Side-chain swaps in a nanobody against a bacterial decarboxylase

Target, a bacterial decarboxylase: MPYYVFKITQPNPMIKNLDMQQACEAYPEARELARSLRAQQEPGDKAIVKIVFAASLLEAEENLHETREKPILMEWEK

Starting nanobody, numbered sequentially: QVQLQESGGGLVQAGGSLRLSCAVSGSGFRMYNFDWYRQAPGKQRELVASLESDGGTEYADSVKGRFTITRDNAKNTVYLQMNSLKPEDTAVYYCHASYISMTPGGIEDAYWGQGTQVTVSS

Every structure and every gain, loss or neutral result below was computed rather than measured.

Trial 1 applied S27V/F34D to CDR1 of the starting nanobody, the first baseline. Ser27 had no stable target contact, and Phe34 only grazed target Arg35. The pair was predicted to be deleterious and was dropped. No reliable binding pose emerged, leaving the cause unclear.

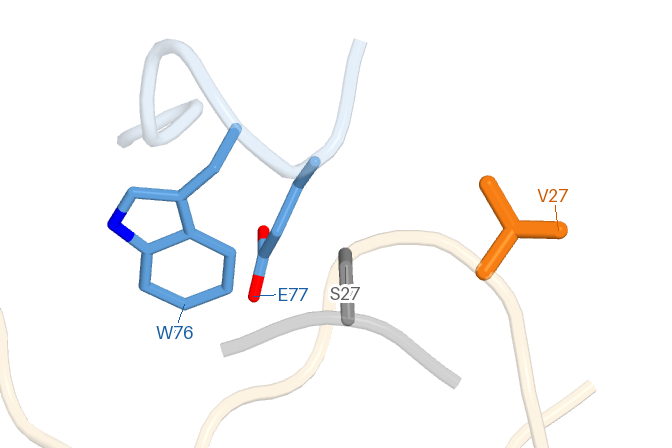
S27V overlaid on the earlier pose near Trp76 and Glu77, with the old side chain gray, the new one orange and target residues blue. Here and below, any dashes link polar atoms that lie close in one sampled model; the text counts only contacts that most of the models share.

Trial 2, N33F, replaced an asparagine that hydrogen-bonded to target Tyr27 and lay against target Arg31. The swap was predicted to be neutral and was not kept. Phenylalanine packed against both residues, perhaps offsetting the lost bond.

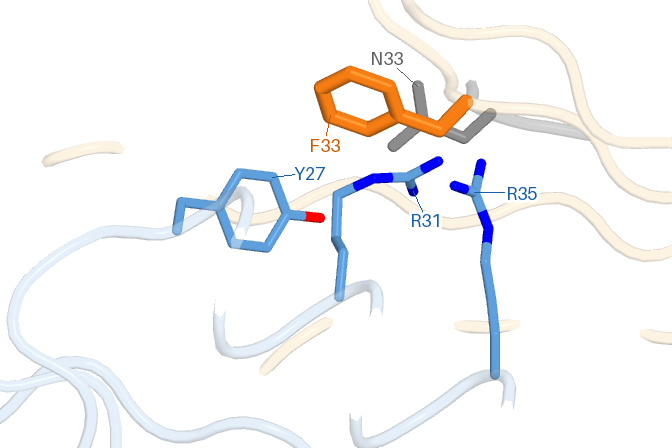
N33F beside target Tyr27, Arg31 and Arg35.

In trial 3, N33S shortened the same asparagine. Predicted affinity held steady, and Asn33 stayed. Serine only brushed target Arg31 and Arg35, suggesting that the original hydrogen bond contributed little.

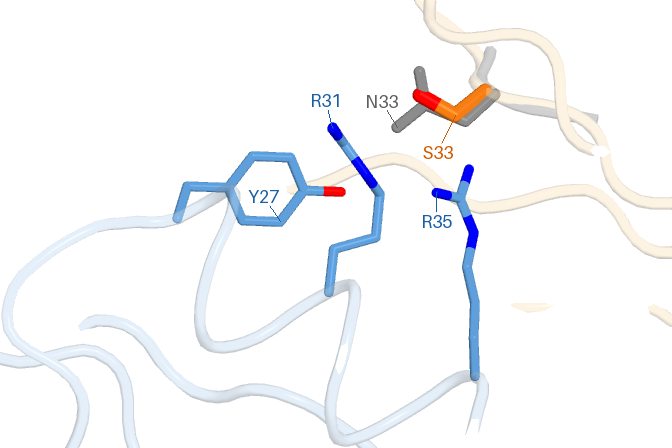
N33S beside target Tyr27, Arg31 and Arg35.

Trial 4 made A110D in CDR3, where alanine scarcely reached target Arg38. Predicted affinity increased, and this became the baseline. Asp110 formed salt bridges with target Arg38 and Lys50, so the gain probably came from placing a negative charge between two positive ones.

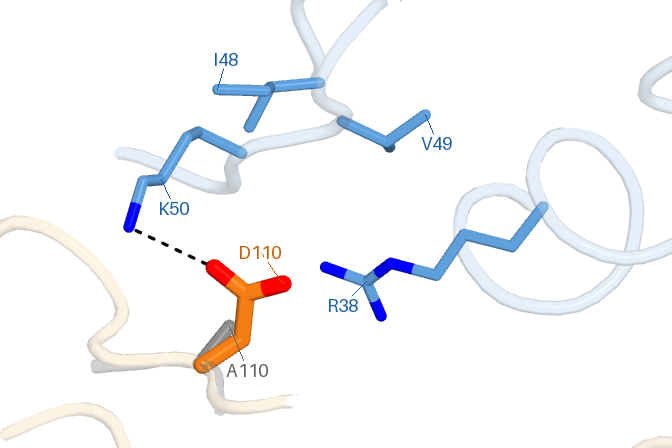
A110D with target Arg38, Val49 and Lys50.

Trial 5 was G56R/M102G. Gly56 in CDR2 had no lasting contact, while Met102 in CDR3 lightly touched target Tyr3 and Phe53. The pair was predicted to be beneficial and was carried forward. Arg56 found no steady partner, and Gly102 only grazed Phe53. Elsewhere, binder Asp35 moved its salt bridge from target Arg35 to Arg31, while binder Ser50 and Glu58 gained a hydrogen bond and a salt bridge, respectively, to Arg35. That rearrangement may have helped, but neither swap could be credited alone.

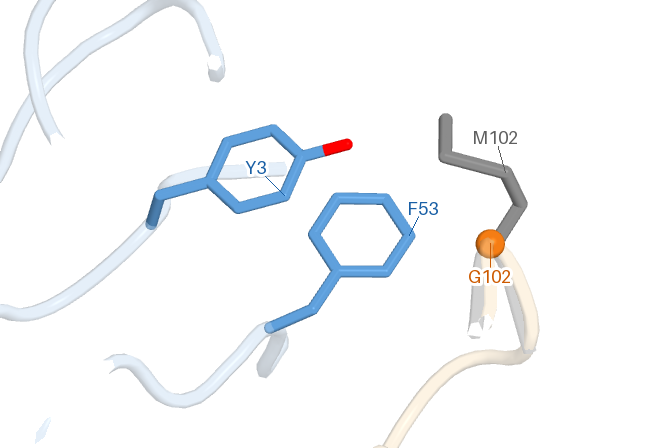
M102G near target Tyr3 and Phe53.

Trial 6, E108W, changed a CDR3 glutamate that formed a salt bridge with target Arg38, hydrogen-bonded to the target strand at Lys50 and Ile51, and packed against Ile51. Predicted affinity decreased sharply, so Glu108 remained. The variant could not be placed with confidence. A bulky, uncharged ring would forfeit the salt bridge and might disturb the backbone pairing with Ile51.

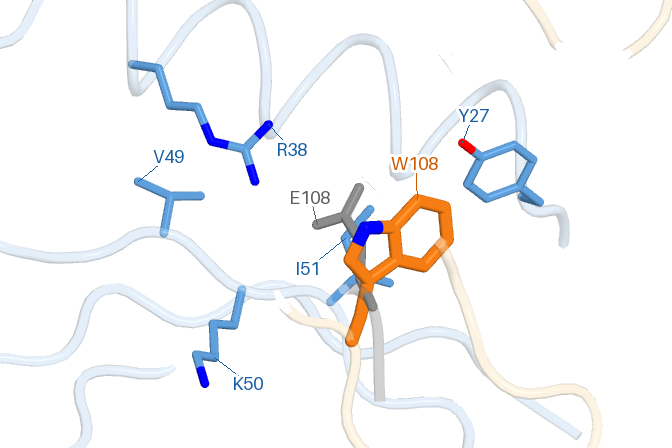
E108W with target Tyr27, Arg38, Lys50 and Ile51.

Trial 7 introduced I100L/G102S in CDR3. Ile100 rested on target Tyr3, Tyr27, Ile51 and Val52, and Gly102 skimmed target Phe53. The predicted effect was neutral, leaving the baseline unchanged. Leu100 traded Val52 for Phe53, while Ser102 remained peripheral. This hydrophobic patch apparently accepted either aliphatic shape.

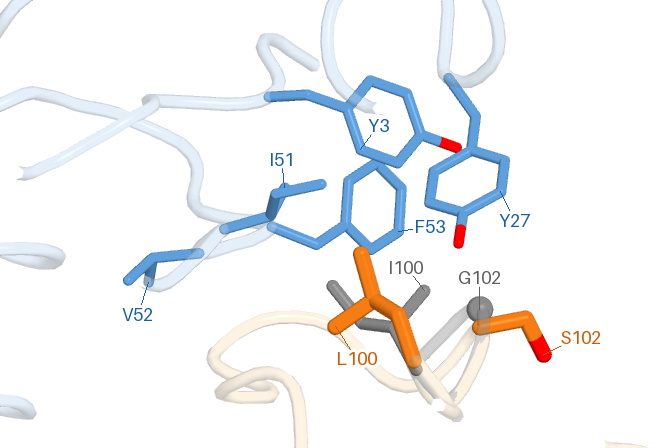
I100L/G102S with target Tyr3, Tyr27, Ile51, Val52 and Phe53.

In trial 8, E108I/D110W replaced both binder acids that paired with target Arg38 and engaged the strand around Lys50. The combination was predicted to be strongly deleterious and was discarded. It gave no trustworthy pose. Removing two negative charges from a basic site was a plausible cause, though the swaps' shares could not be separated.

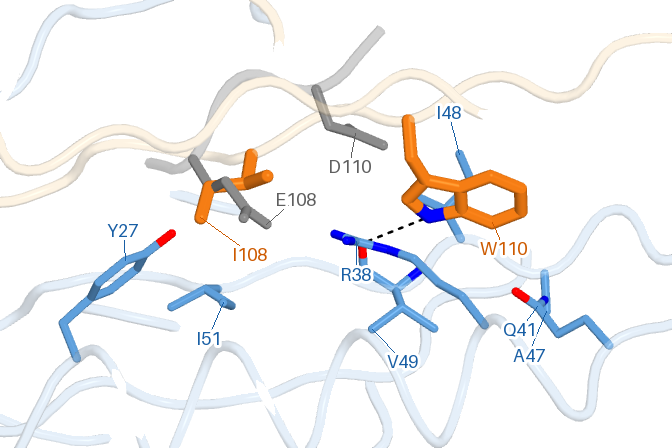
E108I/D110W with target Tyr27, Arg38, Val49 and Ile51.

Trial 9, E52T, altered a CDR2 glutamate that lay against target Arg31 and formed salt bridges with it and Arg35. Predicted affinity decreased, and Glu52 was retained. Threonine made only glancing contact with Arg31. The lost bridges may have mattered in this baseline, or the branched side chain may have fitted poorly.

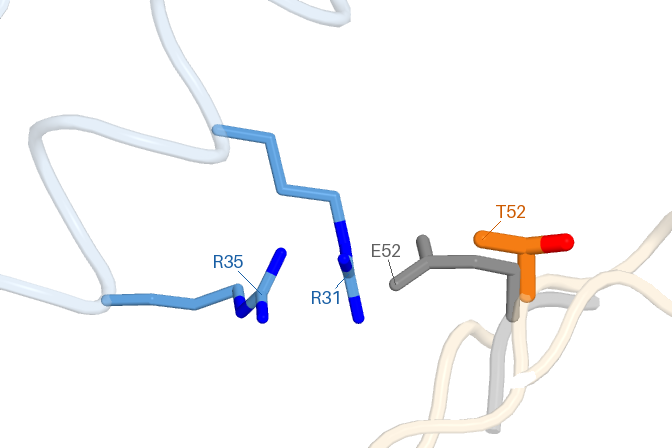
E52T beside target Arg31 and Arg35.

Trial 10, I100Q/E108Y, changed both the isoleucine on the target's hydrophobic patch and the glutamate linking target Arg38 and Ile51. A large decrease in predicted affinity ruled the pair out. With no dependable pose, the reason could only be inferred: glutamine brought a polar group to a nonpolar surface, and tyrosine removed a complementary charge.

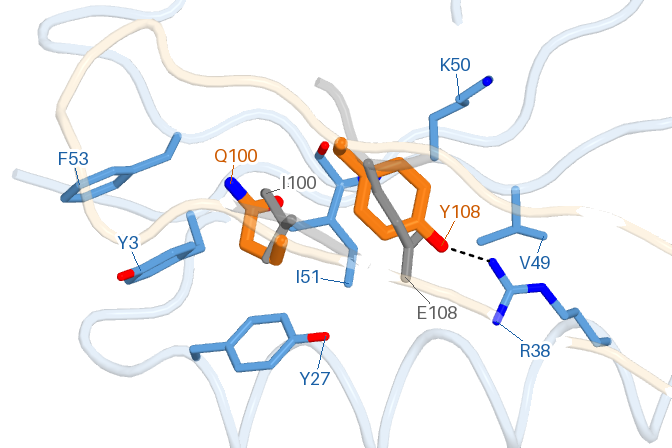
I100Q/E108Y with target Tyr3, Tyr27, Arg38, Ile51 and Phe53.

Trial 11, E108R, exchanged that same glutamate for arginine. This was predicted to be highly deleterious, and the baseline stood. The modelled complex was again uncertain, but a positive side chain would probably be repelled by target Arg38 and Lys50.

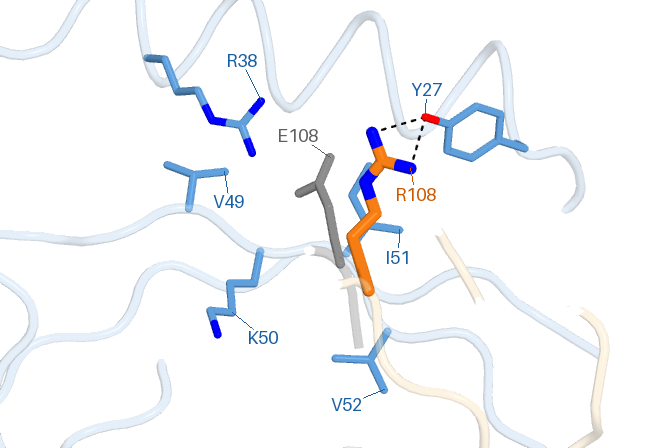
E108R with target Tyr27, Arg38, Lys50 and Ile51.

Trial 12, R56G/D110A, restored two starting residues. Arg56 had no steady partner, whereas Asp110 bridged target Arg38 and Lys50. Predicted affinity decreased, so neither reversion was kept. Gly56 made no stable contact, Ala110 barely reached Arg38, and the rearrangement around target Arg31 and Arg35 was partly undone. Given trial 4, losing the aspartate's bridges likely explained at least part of the decrease.

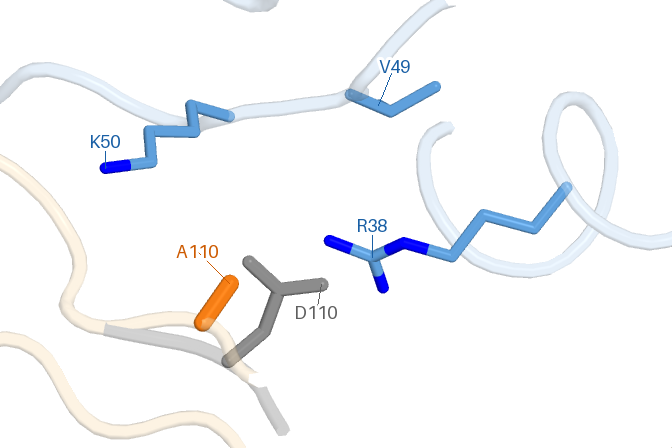
D110A with target Arg38, Val49 and Lys50.

Trial 13 made S27T at a CDR1 position with no persistent target contact. It was predicted to be neutral and was set aside. Threonine found no partner either, consistent with a site outside the interface.

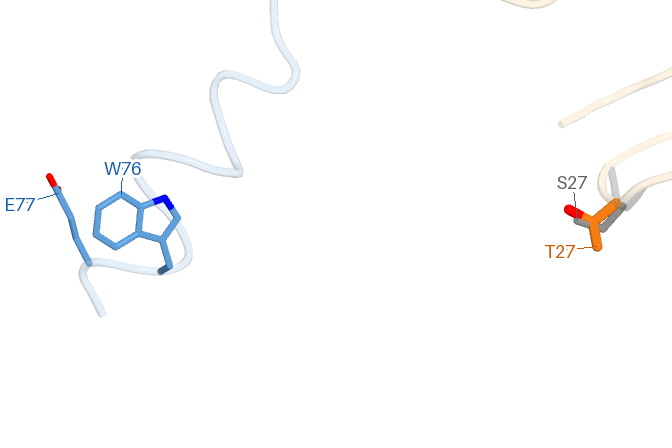
S27T near target Trp76 and Glu77.

Trial 14 was I107V/D110E in CDR3. Ile107 packed against target Val52, Asn63 and Leu64, and Asp110 paired with target Arg38 and Lys50. Predicted affinity was essentially unchanged, and the baseline stayed. Val107 touched target Thr67 in place of Leu64, while Glu110 kept only the Arg38 bridge. Preserving hydrophobicity at one site and charge at the other seemed sufficient.

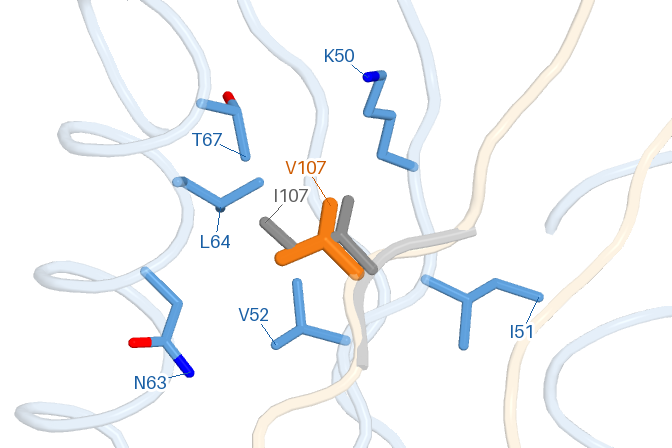
I107V with target Val52, Asn63, Leu64 and Thr67.

In trial 15, I100F replaced the isoleucine lying on target Tyr3, Tyr27, Ile51 and Val52. The swap was predicted to be beneficial and entered the baseline. Phe100 packed against target Tyr3, Tyr27 and Phe53, suggesting that a ring suited this aromatic cluster better than an aliphatic chain. Other contacts shifted too, with binder Asp35 regaining its bridge to target Arg35.

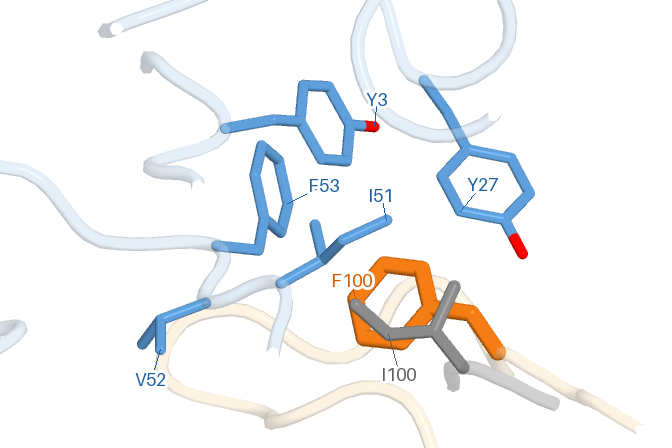
I100F with target Tyr3, Tyr27, Ile51, Val52 and Phe53.

Trial 16, E52S, revisited the glutamate bridging target Arg31 and Arg35. The predicted effect was neutral, and Glu52 stayed. Serine hardly touched Arg31, and binder Asp35 also lost its bridge to Arg35, so the contacts did not explain the tolerance. The contrast with threonine could reflect side-chain shape or the changed baseline.

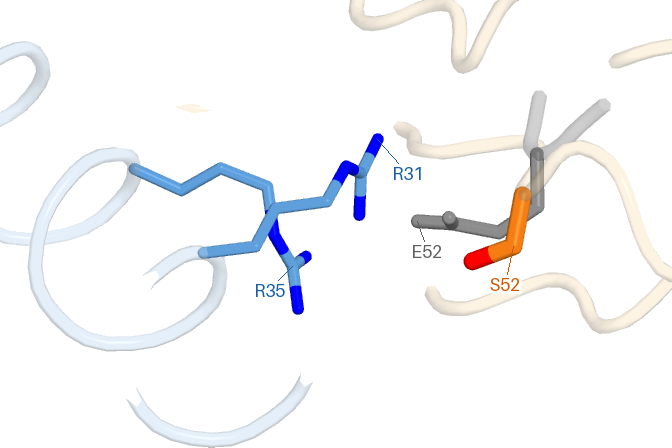
E52S beside target Arg31 and Arg35.

Trial 17 made E108P. In this baseline, Glu108 hydrogen-bonded to target Tyr27 as well as bridging to Arg38 and pairing with the backbone of Ile51. Predicted affinity decreased, and the swap was rejected. Proline still packed against Tyr27 and Ile51 but made none of those polar bonds. It has neither a charge nor a backbone NH, which probably accounted for the loss.

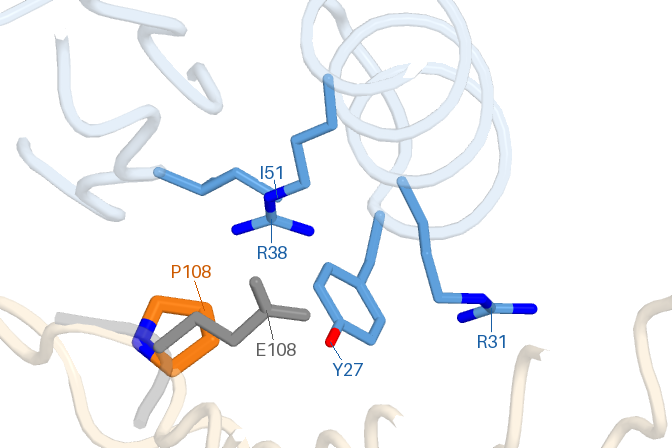
E108P with target Tyr27, Arg31, Arg38 and Ile51.

Trial 18, F34S/S101D, changed a CDR1 and a CDR3 residue, neither in steady contact with the target. Predicted affinity increased, and both swaps were adopted. Ser34 and Asp101 made no stable contacts either, so the interface offered no clear explanation. An effect on loop shape or overall charge was possible, from either swap or both.

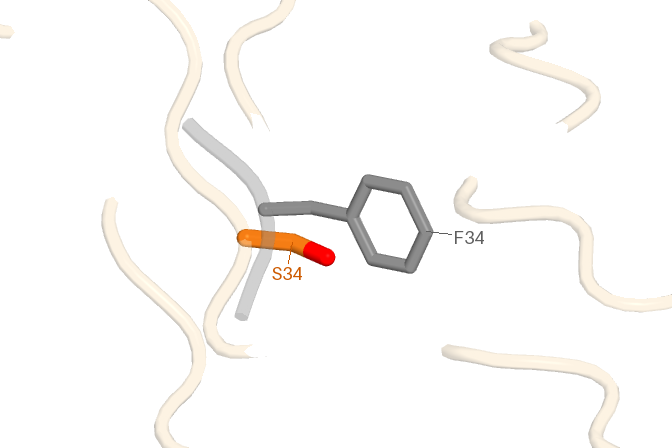
F34S, with no target residue near enough to be drawn.

Trial 19, G105K, replaced a CDR3 glycine whose backbone hydrogen-bonded to target Phe53 and Asn63. The swap was predicted to be deleterious, and Gly105 remained. Lysine kept both bonds and added packing and a salt bridge with target Glu59, so its contacts did not account for the decrease. The loop may have needed a backbone shape that glycine adopts more easily.

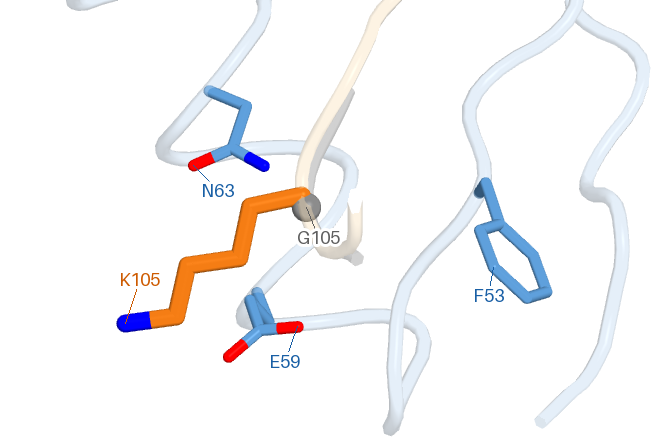
G105K with target Phe53, Glu59 and Asn63.

The best design came from trial 18 and carried F34S/G56R/I100F/S101D/M102G/A110D. Its predicted affinity was far above that of the starting nanobody, and its interface was modelled with confidence.

Final nanobody: QVQLQESGGGLVQAGGSLRLSCAVSGSGFRMYNSDWYRQAPGKQRELVASLESDGRTEYADSVKGRFTITRDNAKNTVYLQMNSLKPEDTAVYYCHASYFDGTPGGIEDDYWGQGTQVTVSS

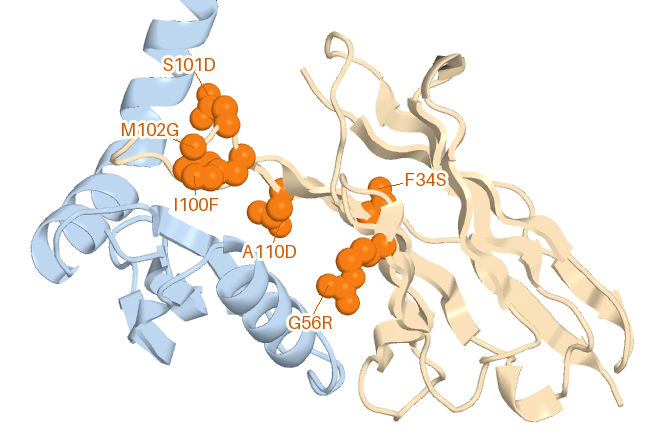
The whole final complex, with the target pale blue, the binder pale orange and side chains that differ from the start as orange spheres.

Against this target, the predictions favored a CDR3 that paired its backbone with the target strand, through binder Gly105 and Gly106 at Phe53 and binder Glu108 at Ile51. Around that pairing, they favored phenylalanine at binder position 100 for the target's aromatic cluster, and acids at 108 and 110 for the basic site formed by target Arg38 and Lys50. Either acid appeared to serve at 110, as did isoleucine or valine at 107. Binder Asp35 and Glu52 complemented the target's helical Arg31 and Arg35, although serine was tolerated at 52. Framework residues Tyr37, Gln44, Arg45, Leu47 and Trp112 also made contacts but were never varied.

The predictions argued most consistently against replacing binder Glu108, since every variant lacking it fared worse. They also disfavored alanine at 110, threonine at 52 and lysine at 105, where even an added salt bridge came with lower predicted affinity.